User: The target is the molybdopterin synthase sulfur carrier subunit from Alteromonadaceae: MITVKTFAQVRELSGCGQLQVPFEAGLDVASLILRLQQQSPAWHDALEGTVLCAVNQTLCDSSALLNENDEVAFFPPVTGG

The starting antibody Fv is: VH: QVQLQESGPGLVKPSETLSLTCTVSGFSGKHYFDHWVRQAPGKGLEWLGVIDSGGVTVVNTPFTSRLTISVDTSKNQFSLKLSSVTAADTAVYYCARQDDYGDIHWGQGTLVTVSS VL: EIVLTQSPDFQSVTPKEKVTITCRASQSVEKAFHWYQQKPDQSPKLLIKHADELESGIPSRFSGSGSGTDFTLTINSLEAEDAATYYCQQGGIPLWTFGQGTKLEIK

Structure prediction before any mutation:
């Protein structure tokens, strides 16, 4: 299982702060995003555009491979005022 | 004026749980991130973890088995519990809130000594 | 993790000289970057926020510059009281990191 956590606007738009997603060999962040976006229009909107990702607290791009029990965090960029 | 104040015991025995609370006043933002940072004597600054305004947490990797961050919204407080402490956990502990403009509001820090 | 690397680790400096400290981030943080000063036996004090904004009460001889990955703290005309350790910090993501510190001593 992959633990997905969402922060701030991503949590508000998706309506979900944390969920579990089944792990499959070869799963990467891009595939995880597509899988989440297919669950609902809310998830599609939440992960559209500029969203940052970290796997096990390491900032990553969408090509990062996932392992069993990985934690994936999605959050908006922090803006400067 | 945004103010953060750390509180909790200044002395903790080895193997016990270090418990700290941060009280926030004067803040009105919609989104924010609440952080714990520490500095051991003679060492640099070490980020411990974060809890956001919706209660979602991330803990720094070395602390994943021992550190819990929580929130009590009725008291405008967030808290840190660090279990199984040793002398290496002696440090000044800081709380901080980052708002959605990126501004950071710091507490003044509290020294916690782990000693028998 | 976004790694912050400060340079130099240590510098012995002469009063009235210009001092430059750099910090490089392993990934872009745009302007979400801050500088702190810590004197012996004191808590860190915010000097520069958002890469180049001087914090209230900080002398104008301090300035910051940079965006993205390369950031600089400048002390123009160093004073003896500026002997301290300086830390950089990124807040571009809610997973914070700090530089290892730069210690300035007076010759």
């Amino acid at each position: 299982m992959i633990t997905v956590k969402t922060f701030a606007q991503v949590r508000e738009l998706s309506g979900c702060g944390q969920l579990q997603v089944p792990f499959e060999a070869g799963l990467d962040v891009a595939s995880l995003i597509l899988r989440l976006q297919q669950q609902s229009p809310a998830w599609h909107d939440a992960l559209e555009g500029t969203v940052l990702c970290a796997v096990n607290q390491t900032l990553c791009d969408s090509s990062a491979l996932l392992n069993e029990n990985d934690e994936v965090a999605f959050f908006p960029p922090v803006t400067g005022g | 004026q945004v103010q953060l104040q750390e509180s909790g015991p200044g002395l903790v025995k080895p193997s016990e749980t270090l418990s700290l609370t941060c009280t926030v006043s004067g803040f009105s933002g919609k989104h924010y991130f609440d952080h714990w940072v520490r500095q051991a004597p003679g060492k640099g600054l070490e980020w411990l973890g974060v809890i956001d305004s919706g209660g979602v947490t991330v803990v720094n990797t070395p602390f994943t088995s021992r550190l819990t961050i929580s929130v009590d919204t009725s008291k405008n407080q967030f808290s840190l519990k660090l279990s199984s402490v040793t002398a290496a956990d002696t440090a000044v502990y800081y709380c901080a809130r980052q708002d959605d403009y990126g501004d950071i509001h710091w507490g003044q820090g509290t020294l916690v000594t782990v000693s028998s | 993790e976004i790694v912050l690397t400060q340079s130099p680790d240590f510098q012995s400096v002469t009063p009235k000289e210009k001092v430059t400290i750099t910090c490089r981030a392993s990934q872009s943080v745009e302007k979400a970057f801050h500088w702190y000063q810590q004197k012996p036996d004191q808590s860190p004090k915010l000097l520069i926020k958002h890469a180049d904004e001087l914090e209230s009460g900080i002398p104008s001889r301090f300035s910051g510059s940079g965006s993205g990955t390369d950031f600089t703290l400048t002390i123009n005309s160093l004073e003896a009281e500026d002997a301290a350790t300086y830390y950089c910090q990124q807040g571009g993501i809610p997973l914070w990191t700090f530089g290892q510190g730069t210690k300035l001593e007076i010759k």

Where do they meet?

Advisor: The heavy chain (HC) covers the target's strand residues Lys5 and Phe7 and helical Arg11 and Glu12. The light chain (LC) covers Leu59 and Phe75. Binder residues carry HC or LC, and numbering is sequential along each chain. All structures and binding outcomes here are computed predictions, not measurements.

User: Would HC valine 56 to serine mature affinity?

Advisor: No, predicted affinity stays flat. In CDR-H2, valine rests against target Lys5, Phe7 and Gly17. Serine keeps Phe7 and hydrogen-bonds to the Thr6 backbone, perhaps offsetting the lost packing. The start remains the current lead.

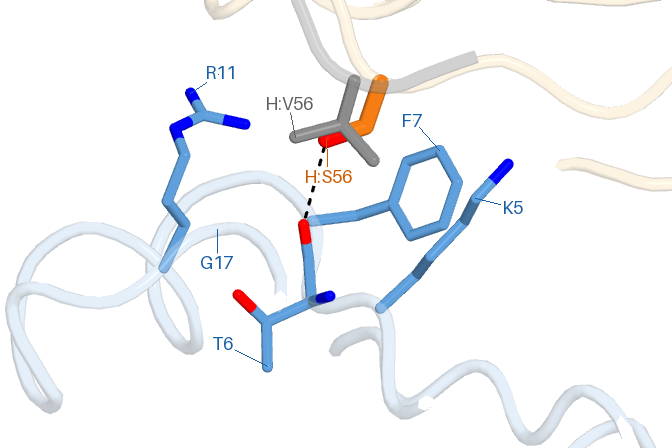
HC valine 56 to serine, old side chain gray and new orange, with target Lys5, Thr6, Phe7 and Gly17 in blue. Here and below, any dashes link polar atoms that lie close in one sampled model; some don't hold up in repeat predictions, and the text doesn't count them.

User: Is the design with HC tyrosine 101 to asparagine worse at binding?

Advisor: No, it is predicted to be comparable, so the lead stands. This CDR-H3 position seems peripheral: tyrosine only grazes target Thr79, and asparagine grazes Thr79 and Gly80.

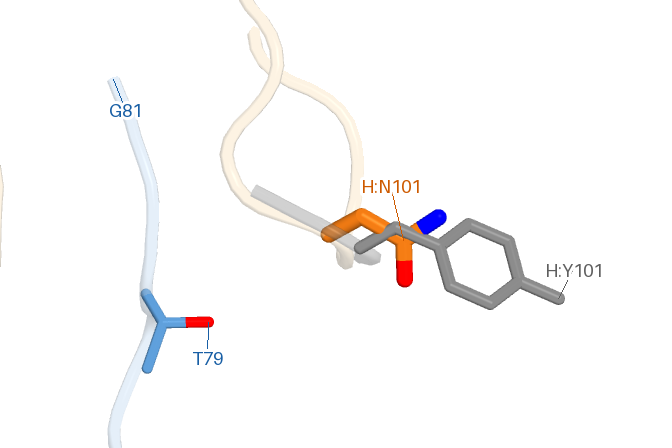
HC tyrosine 101 to asparagine, near target Thr79 and Gly81.

User: Do HC phenylalanine 33 to tyrosine and LC glycine 92 to tyrosine make the binder stickier?

Advisor: Yes, stickier in the prediction, and this becomes the current lead. HC Tyr33, in CDR-H1, keeps target Phe7 and adds Val78. In CDR-L3, glycine hardly reaches target Leu52 and Val78, whereas LC Tyr92 lies against Leu52, Pro77 and Thr79 and forms a backbone-to-backbone hydrogen bond with Val78. Filling empty space probably helps, though neither swap can be credited alone.

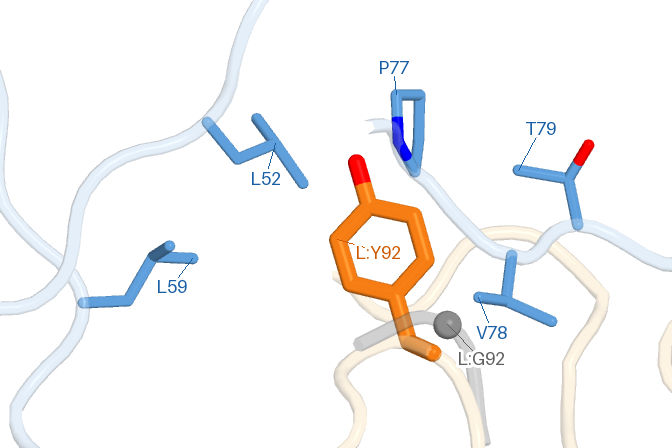
LC glycine 92 to tyrosine, with target Leu52, Pro77, Val78 and Thr79.

User: Would HC histidine 31 to aspartate with HC valine 56 to glutamate count as affinity maturation?

Advisor: No, the pair erodes predicted affinity. The CDR-H1 histidine touches target Glu12, and aspartate puts a like charge there, probably causing repulsion. HC Glu56 keeps Phe7 but loses Lys5 and Gly17, while LC Glu1 loses a backbone hydrogen bond to target Thr58.

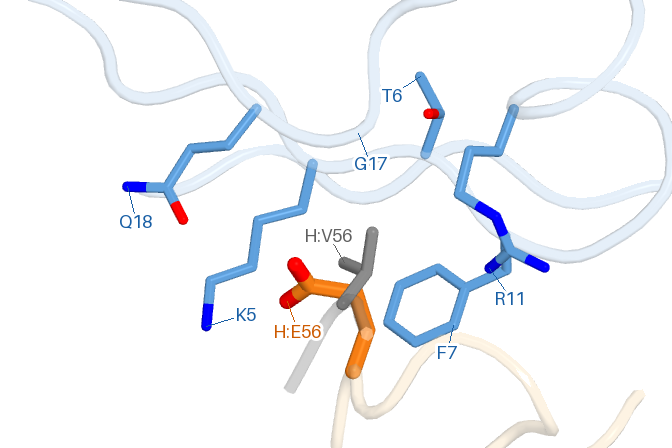
HC valine 56 to glutamate, with target Lys5, Phe7 and Gly17.

User: Does HC valine 56 to tryptophan plus LC tyrosine 92 to leucine bind worse than the current lead?

Advisor: Yes, it is predicted to be far worse. No reliable pose emerges, so the new contacts are unknown. Tryptophan may crowd valine's spot by target Lys5 and Phe7, and leucine may cover Leu52 and Pro77 less well.

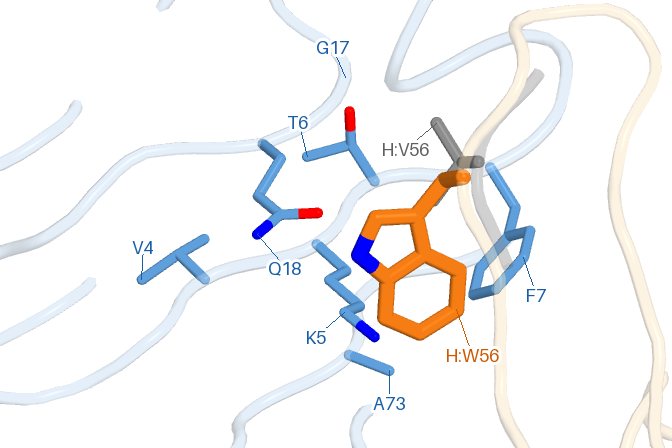
HC valine 56 to tryptophan, laid onto the earlier design's pose, with target Lys5, Phe7 and Gly17.

User: Does HC aspartate 52 to tyrosine make it stickier?

Advisor: No, far less sticky by prediction. This CDR-H2 aspartate touches target Phe7, hydrogen-bonds to the Ala8 backbone and forms a salt bridge with Arg11. The tyrosine design cannot be placed with confidence, plausibly because a bulky neutral ring cannot replace that polar network.

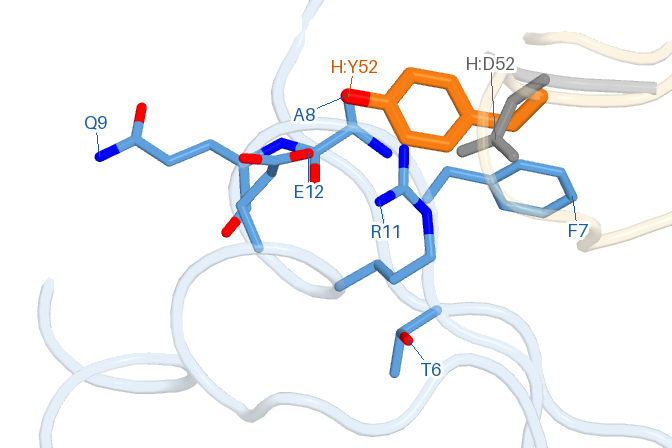
HC aspartate 52 to tyrosine, laid onto the earlier design's pose, with target Phe7, Ala8 and Arg11.

User: Would HC valine 58 to isoleucine with LC isoleucine 93 to glutamine mature affinity?

Advisor: No, computed affinity falls. HC Ile58, in CDR-H2, still meets target Phe7 and Gln57, and LC Gln93, in CDR-L3, still meets Phe75, though a polar amide may suit that ring less. Elsewhere, LC Tyr92 loses Thr79 and LC Glu1 loses a backbone hydrogen bond with Gln57.

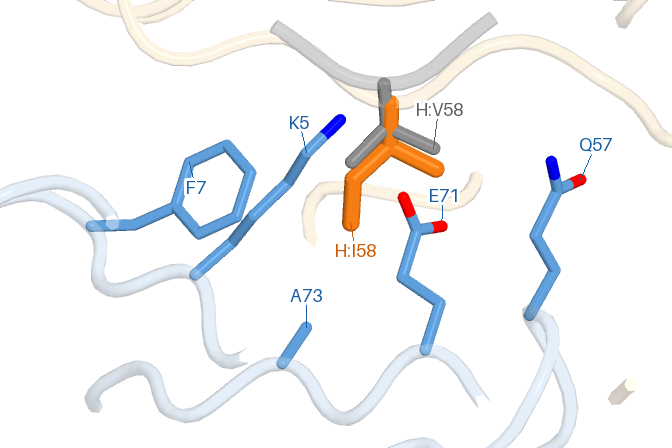
HC valine 58 to isoleucine, with target Phe7 and Gln57.

User: Is HC tyrosine 33 to phenylalanine plus HC glycine 54 to alanine worse than the current lead?

Advisor: Yes, modelled binding is worse. HC Phe33 keeps target Phe7 and Val78 and adds Ala8, while HC Ala54 presses on Arg11, which glycine only skims. CDR-L3 gains contacts, but HC Asp52 loses Phe7, HC Val56 loses Gly17 and HC Thr57 loses its hydrogen bond to Lys5. CDR-H2 may be displaced, though either swap could be responsible.

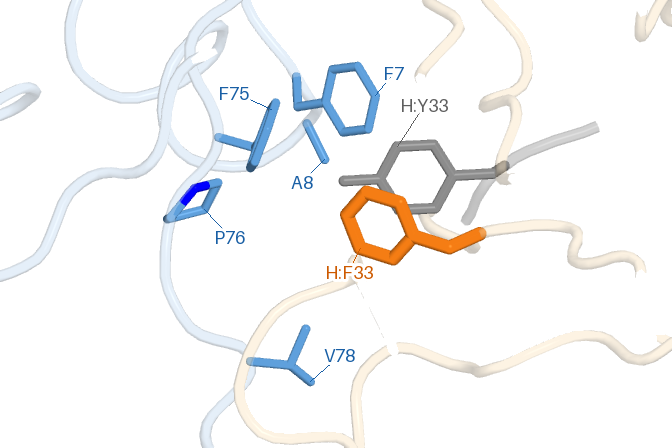
HC tyrosine 33 to phenylalanine, with target Phe7, Ala8 and Val78.

User: Is it stickier with HC aspartate 52 to glutamate and LC isoleucine 93 to glutamine?

Advisor: No, it is expected to be less sticky. The longer glutamate keeps target Phe7 and the Arg11 salt bridge but loses the Ala8 hydrogen bond, and LC Gln93 trades Phe75 for Leu52. The pose shifts, with CDR-H2 gaining hydrogen bonds to Gln57 but giving up contacts at Lys5, Phe7 and Gly17. Keeping the charge may not be enough.

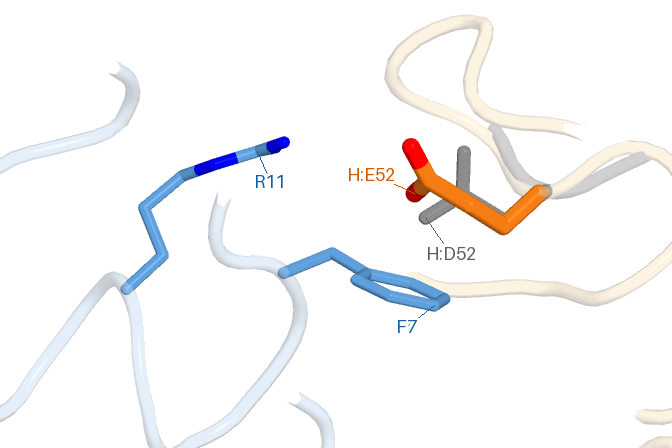
HC aspartate 52 to glutamate, the old binder laid onto the new pose, with target Phe7 and Arg11.

User: Would HC histidine 31 to tyrosine be an affinity-maturing swap?

Advisor: Yes, predicted affinity rises greatly, making this the current lead. Histidine meets only target Glu12, while tyrosine spans Ala8, Gln9 and Glu12 and hydrogen-bonds to Glu12. Its larger ring and hydroxyl appear to suit this helix. CDR-L3 also gains contacts with Leu52, Leu59 and Phe75, although LC contacts with Thr79 and the Gln57 backbone are lost.

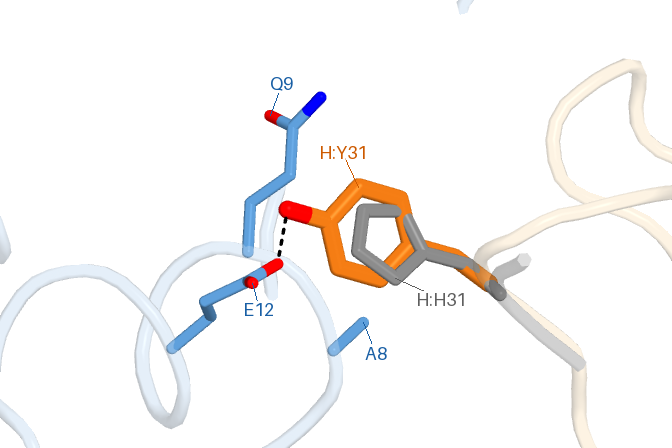
HC histidine 31 to tyrosine, with target Ala8, Gln9 and Glu12.

User: Does LC proline 94 to valine bind worse?

Advisor: Yes, far worse in the prediction. Both residues touch target Phe75. LC Leu95 loses that ring while the HC gains contacts with Ala8 and Val78, so contacts hardly explain the drop. Proline's rigidity may hold CDR-L3 in shape.

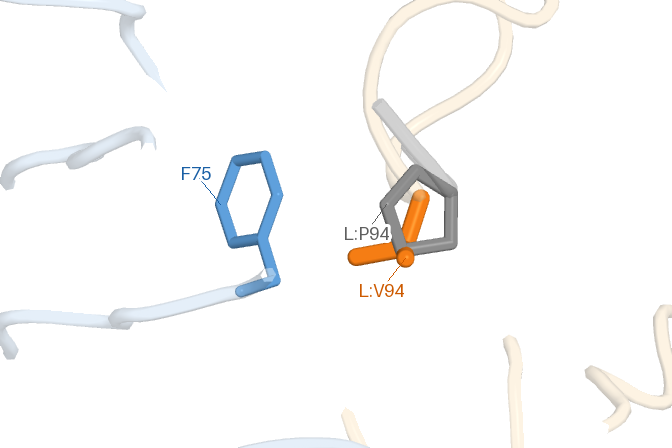
LC proline 94 to valine, with target Phe75.

User: Do HC tyrosine 33 to valine and HC aspartate 100 to tyrosine make it stickier?

Advisor: No, it is computed to be much less sticky, with no trustworthy pose. Valine removes a ring that lies against target Phe7, and tyrosine adds bulk where the CDR-H3 aspartate just brushes Thr79, Gly80 and Gly81. Either could hurt.

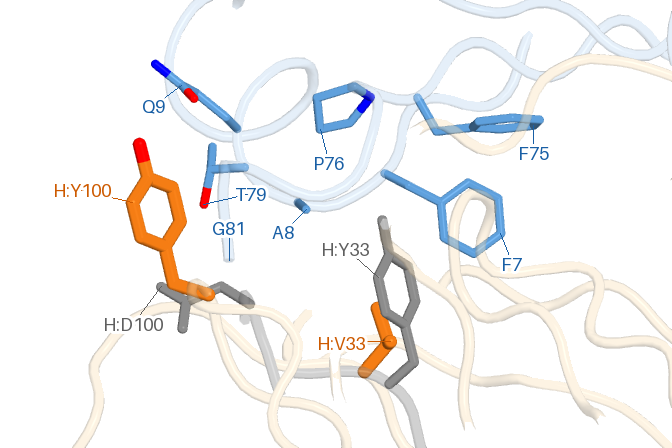
HC aspartate 100 to tyrosine and HC tyrosine 33 to valine, with target Phe7, Thr79 and Gly81.

User: Would HC valine 58 to isoleucine alone mature affinity?

Advisor: Yes, predicted affinity improves, and this becomes the current lead. The partners remain target Phe7 and Gln57, so the extra carbon presumably fits more snugly. That points to LC Gln93 as the liability in the earlier pairing, although the lead has since changed.

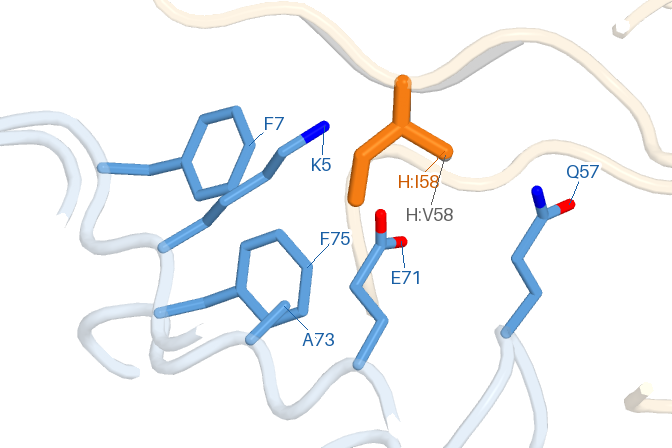
HC valine 58 to isoleucine, with target Phe7, Gln57 and Phe75.

User: Is HC glycine 102 to threonine worse than the current lead?

Advisor: No, their modelled binding is comparable, and the lead stays. Either CDR-H3 residue only skims target Val78. LC Tyr92 gains a Val78 contact without evident benefit.

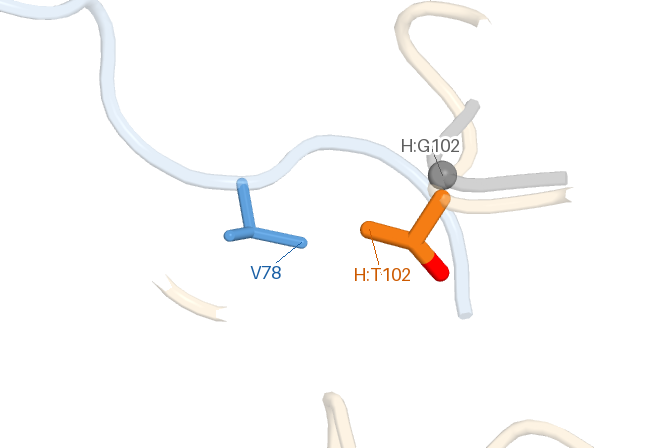
HC glycine 102 to threonine, near target Val78.

User: Does HC threonine 57 to serine make it stickier?

Advisor: No, about equally sticky by prediction, so threonine stays. Both hydrogen-bond to target Lys5 through the CDR-H2 backbone, which probably makes the methyl group dispensable.

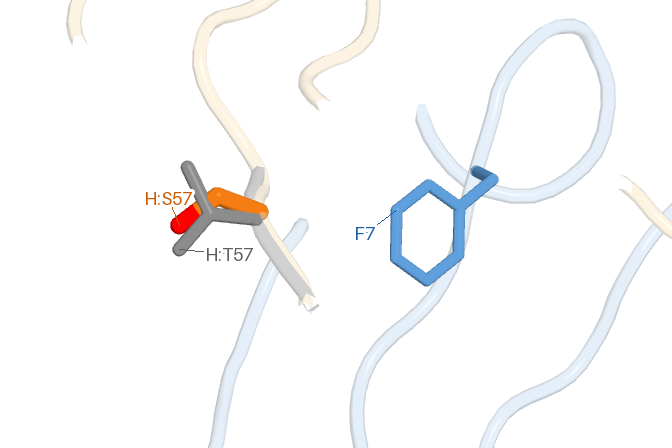
HC threonine 57 to serine, near target Phe7.

User: Which design is best overall?

Advisor: The one carrying HC Tyr31, HC Tyr33, HC Ile58 and LC Tyr92, predicted to bind far better than the start, with a confidently modelled interface.

Its sequence is: VH: QVQLQESGPGLVKPSETLSLTCTVSGFSGKYYYDHWVRQAPGKGLEWLGVIDSGGVTIVNTPFTSRLTISVDTSKNQFSLKLSSVTAADTAVYYCARQDDYGDIHWGQGTLVTVSS VL: EIVLTQSPDFQSVTPKEKVTITCRASQSVEKAFHWYQQKPDQSPKLLIKHADELESGIPSRFSGSGSGTDFTLTINSLEAEDAATYYCQQGYIPLWTFGQGTKLEIK

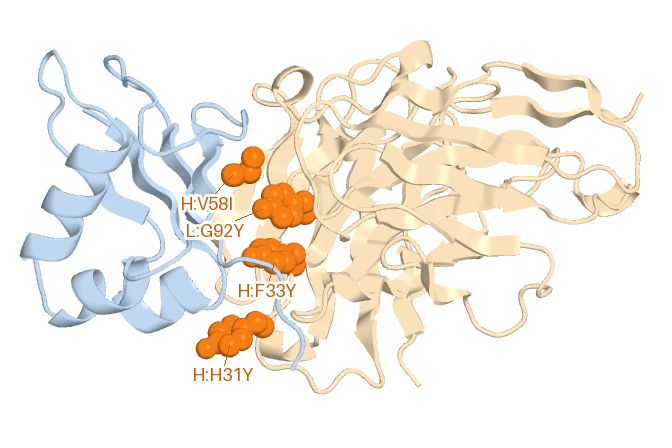
The final complex, target pale blue and binder pale orange, with side chains that differ from the start as orange spheres.

User: What does this target want from a binder?

Advisor: At the target's helix, the predictions favor HC Tyr31 against Glu12 and the short, acidic HC Asp52 linking Arg11 to the Ala8 backbone. Around target Phe7, they favor aromatic HC Tyr33, hydrophobic HC Ile58 and a small valine or serine at HC 56. Over Leu52, Leu59 and Phe75, they favor a largely nonpolar CDR-L3 of LC Tyr92, LC Ile93, LC Pro94 and LC Leu95.

They argue against replacing that proline or putting bulk at HC 52. Less certainly, since these swaps come in pairs, they disfavor an acid facing target Glu12, a polar residue at LC 93 and losing the ring at HC 33 or LC 92.